Shaping a minibinder for a Streptomyces AMP-binding enzyme

The target is an AMP-binding enzyme from Streptomyces, possibly just one domain of it.

Target sequence: MENALGAHPGIAEVAVVGAPDERLGEVGVAFVVPVHAQEPPTPAALTAWARERLANFTVPRRFHLVPELPCNASGKVLKTELRRAARDGPAPEAEPADTRRTQRN

Starting minibinder: SNRMRADYEFAVWALEKLKAAKTLDEARRALDEIVEEAKRRGRRVALRQQLPILAAVYIRRMRKRGVPEFTEEFQAELRRRGLEKLAQQ

Folding the sequences together gives this model.
Amino acid sequence: MENALGAHPGIAEVAVVGAPDERLGEVGVAFVVPVHAQEPPTPAALTAWARERLANFTVPRRFHLVPELPCNASGKVLKTELRRAARDGPAPEAEPADTRRTQRN
Amino acid sequence: SNRMRADYEFAVWALEKLKAAKTLDEARRALDEIVEEAKRRGRRVALRQQLPILAAVYIRRMRKRGVPEFTEEFQAELRRRGLEKLAQQ
């Protein structure tokens, strides 16, 4: 998964972590450092790239663009911090993202 | 769709503000600037989403410089401002 995304020419660094999901059990969340800050790849482009190279179920469900990845002293990405951010990211939308709500009854 | 790009651009700017800070007083002023800019841009949600990552990056840089006590005080400052919810583990 990370190897396939890391091959994308617009990605400088990438890390993928699992986050809990009530419907799917666990989904992939990708944290992406773009090569060009002014022209970062879009989530749609990254999804399409991944689907051409990965089994559909391993394609990350969420993408976050970040300026840098947190690393330990040896240069390894601190995935514990990324997993925490993936769980503490957008709280589950309290309001459905459906079409505009009709009425409150 | 351009919200992700705008959130990213804010995160880049915020991280640069933090990275320029070499002392705790400078870090506090950087946080003031970051919070005020988030308010001005209407990006408080984006700040809360990105800040755990930015803080982790900044803290690791300060630890590499041999100032671990600074790390604890910076984390306390984030909690005081309501900008970080630490795991209870």

All structures and binding effects described here are computed, not measured.

The first mutant of the starting binder is K19->D + L54->R. K19, in helix 1, forms a salt bridge with the target's E68, and L54, in helix 3, rests against the target's P67. The modelled interaction gets far weaker, with no reliable bound structure, so the start remains the working design. Aspartate probably repels E68, and arginine brings charge to a nonpolar contact. Either could be responsible.

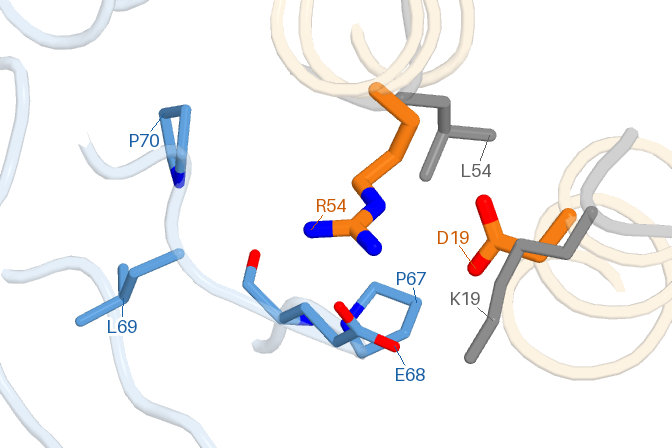
K19->D + L54->R laid onto the earlier pose near target residues P67 to P70, with old side chains gray, new ones orange and the target's residues blue. Throughout, dashed lines are the polar contacts of just the one model drawn; the discussion ignores those that don't recur across predictions.

Next comes S1->N + Q49->W. The binder's S1 has no lasting contact, while Q49, in helix 3, only grazes the target's G89 and P90. This mutant is a better predicted binder and becomes the working design. The binder settles into a somewhat different position, with W49 lying against the target's F31, H64, A85, D88 and G89, and N1 just brushing its P43. The broad tryptophan ring plausibly covers surface that glutamine leaves bare, although neither replacement is tested alone.

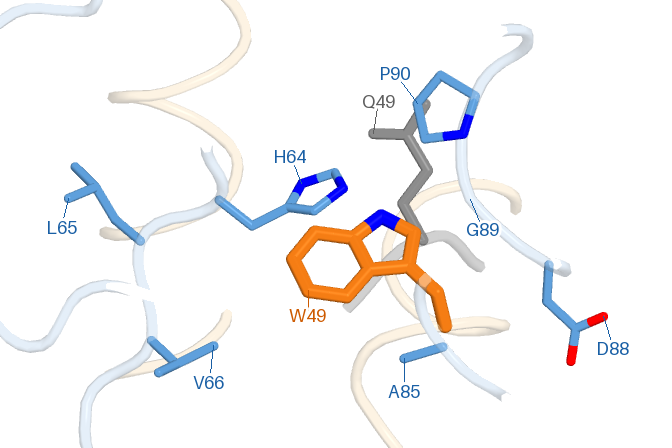
Q49->W with target residues H64 to V66, A85 and D88 to P90.

In A11->F + L86->Y, helix 1 gives up an alanine touching the target's P67, and helix 4 a leucine skimming its E81. Predicted binding is about the same, and neither replacement is kept. F11 reaches the target's V66 as well as P67, and Y86 meets its R84 and hydrogen bonds to D88. Losses elsewhere, including the contact between binder L54 and target P67, may offset these gains.

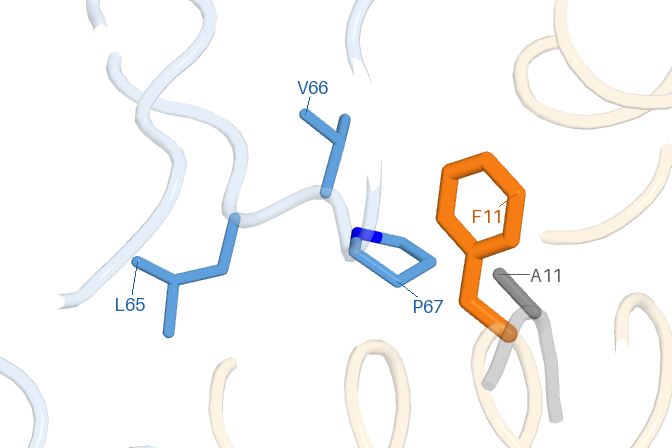
A11->F beside the target's L65, V66 and P67.

L15->M + R60->H alters a helix 1 leucine lying on the target's P67 and E68, and a helix 3 arginine touching its C71. The modelled interaction is essentially unchanged, so the working design stands. H60 hydrogen bonds to the backbone of C71 and also touches N72 and A73 in that target loop, while M15 retains only P67. The two effects may cancel, or both may be small.

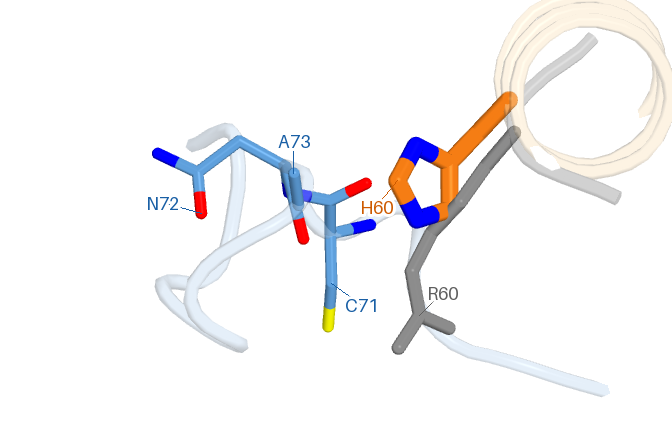
R60->H next to the target's C71, N72 and A73.

The next mutant is I53->F + L86->M. The binder's I53, in helix 3, sits among the target's nonpolar F31, P70, L82 and A85, whereas L86 is marginal. The pair is predicted to diminish binding and is dropped. F53 keeps those neighbors and adds the target's V66, and M86 merely grazes its D88. The contacts don't explain the decline, though a rigid ring may fit this patch less well than isoleucine.

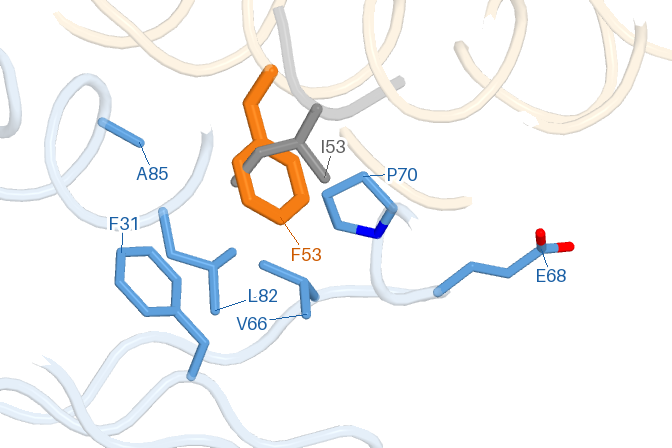
I53->F among the target's F31, V66, P70, L82 and A85.

R48->H + R61->Y replaces two helix 3 arginines, the first brushing the target's D88 and the second without a lasting partner. By the score the mutant is about level with the working design, which is retained. Neither new ring engages the target consistently, suggesting that these positions contribute little at this stage.

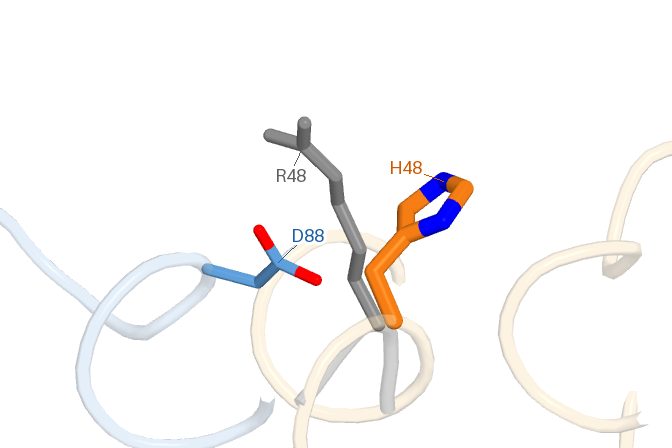
R48->H near the target's D88.

Helix 1 takes both replacements in Y8->V + K19->H. Y8 spreads across the target's P34, A37, L65, V66 and P67, and K19 pairs with its E68. This mutant is expected to be a much weaker binder and is discarded. No dependable complex emerges. Valine is probably too small to span the tyrosine's patch, and histidine, shorter than lysine and mostly neutral, is a poor salt bridge partner. Their separate costs are unknown.

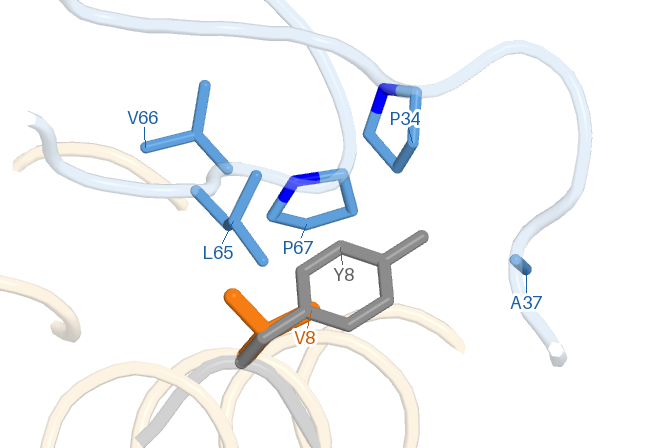
Y8->V laid onto the earlier pose, with the target's P34, A37 and L65 to P67.

W13->Y + E36->D involves binder residues in helices 1 and 2 that make no regular contact with the target. Predicted binding hardly moves, and the working design stays. The new side chains also remain clear of the target, as might be expected of conservative replacements outside the interface.

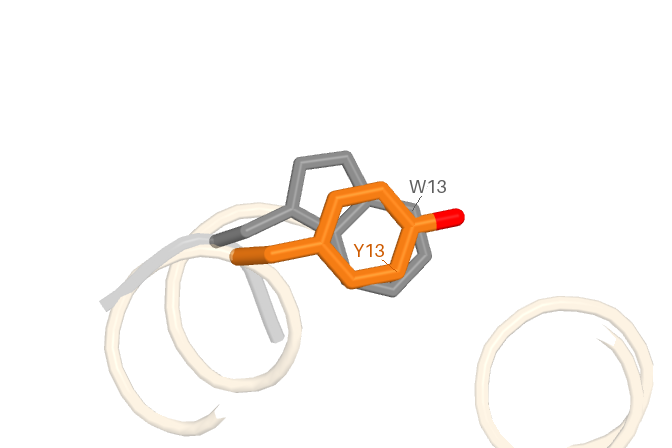
W13->Y, with no target residue close enough to draw.

R65->A + E72->P likewise changes binder residues off the interface, in helices 3 and 4. The modelled interaction gets stronger, and both are carried forward. Neither new residue engages the target. Elsewhere, the target's P67 gains contact with binder V12 but loses Y8 and L54, and binder R79 moves against the target's like-charged R84. These shifts offer no clear explanation. An indirect effect is possible, since alanine favors helices and proline can stabilize a helix's first turn.

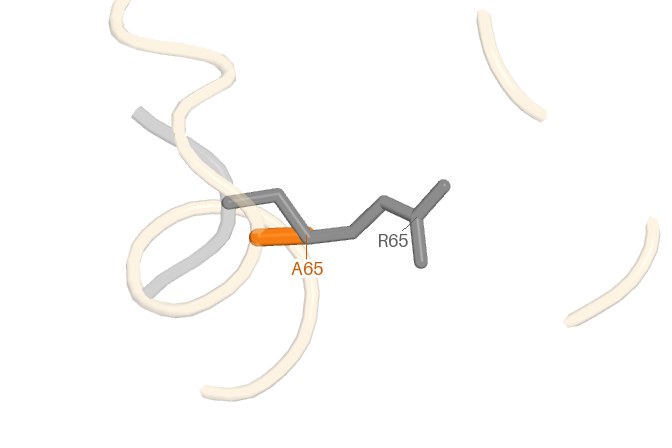
R65->A, with no target residue near enough to show.

The following mutant is P52->A + Q75->Y. P52, in the binder's helix 3, leans on the target's E81 and R84, and Q75, in helix 4, hydrogen bonds to that same E81. It is a far poorer predicted binder, without a credible bound arrangement, and is set aside. Losing proline may alter the helix's local shape, while tyrosine may be too bulky to reproduce glutamine's hydrogen bond.

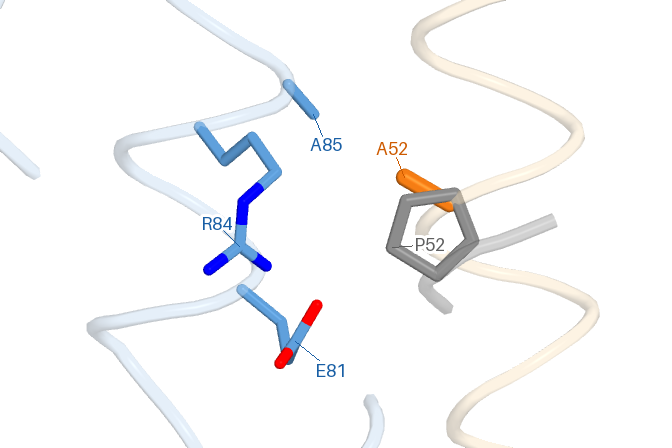
P52->A facing the target's E81, R84 and A85.

With Y8->M + I53->K, the binder exchanges the tyrosine covering the target's P34, A37, L65 and V66, and the isoleucine nestled against its F31, L82 and A85. The combination is predicted to diminish binding sharply and goes no further. Its placement on the target is uncertain. Burying lysine's charge among nonpolar groups is likely costly, and flexible methionine may be a poor substitute for a flat ring.

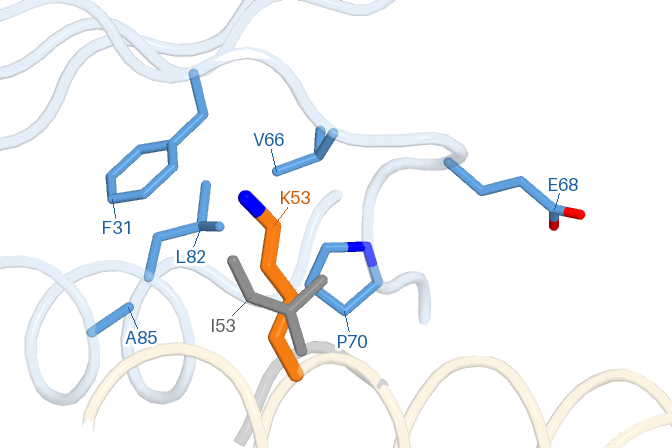
I53->K laid onto the earlier pose, with the target's F31, V66, P70, L82 and A85.

M4->S is a single replacement near the start of helix 1, where methionine touches the target's T42, P43, F63 and L65. The mutant is expected to be a stronger binder and takes over as the working design. Serine keeps only P43, and binder V12 loses the target's P67, so the gain comes despite less contact. Perhaps methionine crowds this edge, or a small polar residue better suits the start of the helix.

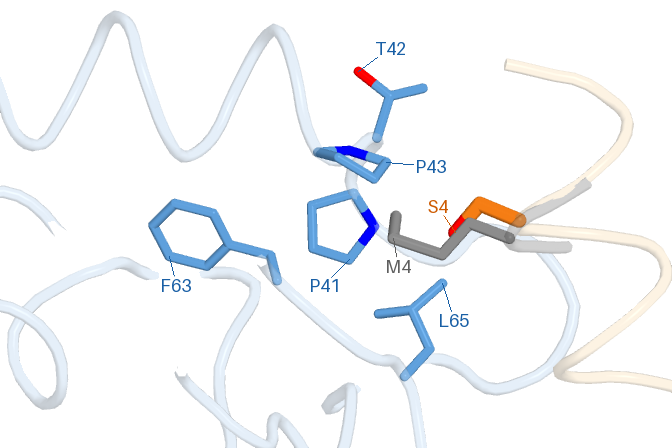
M4->S with the target's T42, P43, F63 and L65.

In W49->M + Q75->L, the binder's tryptophan starts out against the target's F31, H64, V66, A85, D88 and G89, and its glutamine is hydrogen bonded to E81. The result is inferior by the score and is not adopted. M49 holds H64, A85 and G89 and adds P90, but loses the other three. L75 has no polar side chain to offer E81. Both losses could matter, and new contacts elsewhere, including a hydrogen bond from binder Q50 to the backbone of target L65, apparently fail to compensate.

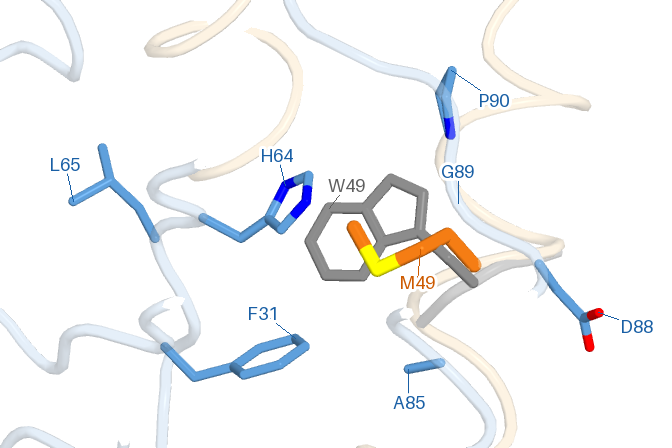
W49->M with target residues including F31, H64, A85, G89 and P90.

P52->F + V57->K changes two compact residues in the binder's helix 3. P52 now touches the target's R84 and A85, and V57 its E68 and P70. The modelled interaction gets much weaker, yielding no trustworthy complex, and the pair is rejected. Although lysine could in principle pair with E68, both new side chains may be too large for these close contacts.

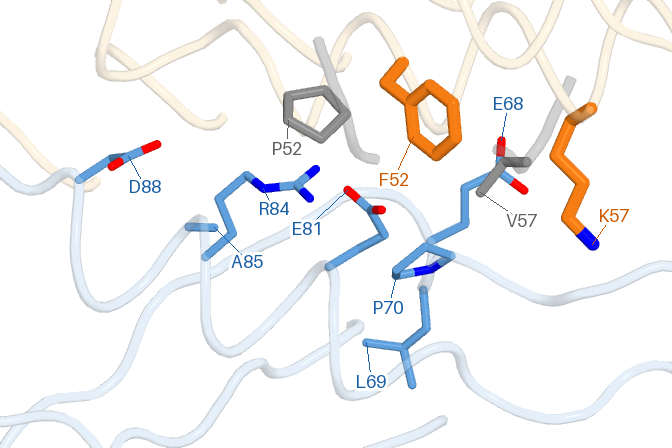
P52->F + V57->K near the target's E68, P70, E81, R84 and A85.

V57->A alone trims the binder valine that sits against the target's E68 and P70. It is a much poorer predicted binder, so valine stays. Alanine loses P70 and scarcely reaches E68. Binder P52 also loses the target's A85, R60 loses A73, and Q75 loses its hydrogen bond to E81. Valine's branched shape seems to seat helix 3, supporting contacts well beyond its own.

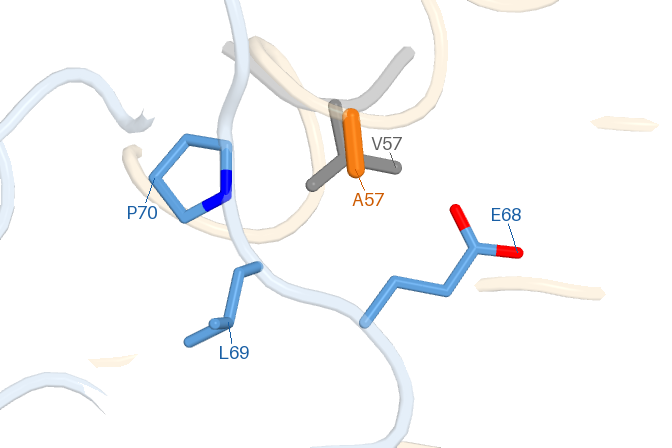
V57->A beside the target's E68, L69 and P70.

K19->I + P52->K replaces the binder's salt bridge partner for target E68 and its proline against target R84 and A85. This mutant is expected to be a far weaker binder and is not kept. No convincing bound structure is found. Isoleucine cannot form the salt bridge, and lysine at 52 may crowd the target's helix or repel R84.

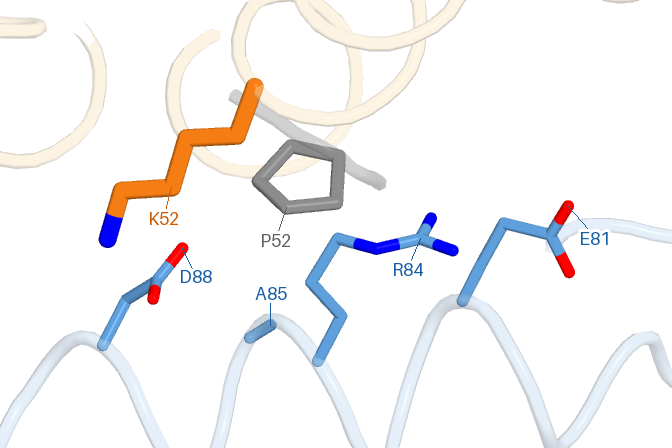
K19->I + P52->K, seen at position 52 with the target's E81, R84, A85 and D88.

The best design overall carries S1->N, M4->S, Q49->W, R65->A and E72->P. It is a far better predicted binder than the start, and its interface is modelled with confidence.

Final sequence: NNRSRADYEFAVWALEKLKAAKTLDEARRALDEIVEEAKRRGRRVALRWQLPILAAVYIRRMRKAGVPEFTPEFQAELRRRGLEKLAQQ

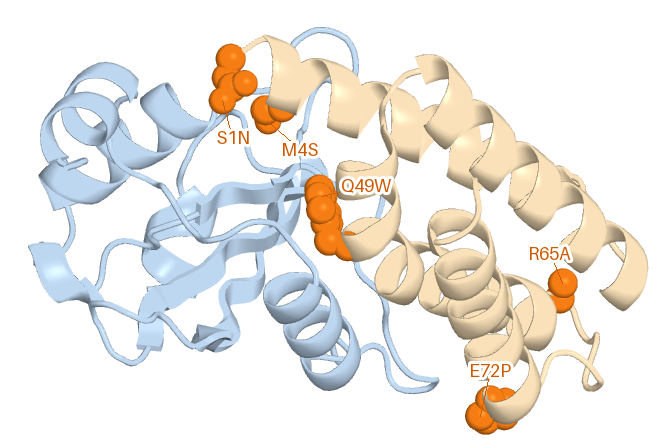
The final complex, with the target pale blue, the binder pale orange and side chains that differ from the start as orange spheres.

The predictions favor a binder whose helix 3 presents closely fitted nonpolar side chains: a broad tryptophan at 49 over the target's F31, H64 and V66, proline at 52 against R84 and A85, isoleucine at 53 against F31 and L82, and valine at 57 against E68 and P70. On helix 1 they favor a small serine at 4, an aromatic ring at 8 across the target's P34, A37, L65 and V66, and lysine at 19 to pair with its E68. On helix 4, glutamine at 75 supplies a hydrogen bond to the target's E81. Only positions 4 and 57 are tested singly, so the other preferences are less certain.

The predictions argue against shrinking binder position 57 and, more tentatively, against losing Y8, K19 or P52 or putting charge at 53, 54 or 57. Extra contact alone is no guide, since added bulk at 11 or 53 comes with no predicted gain, while trimming position 4 helps.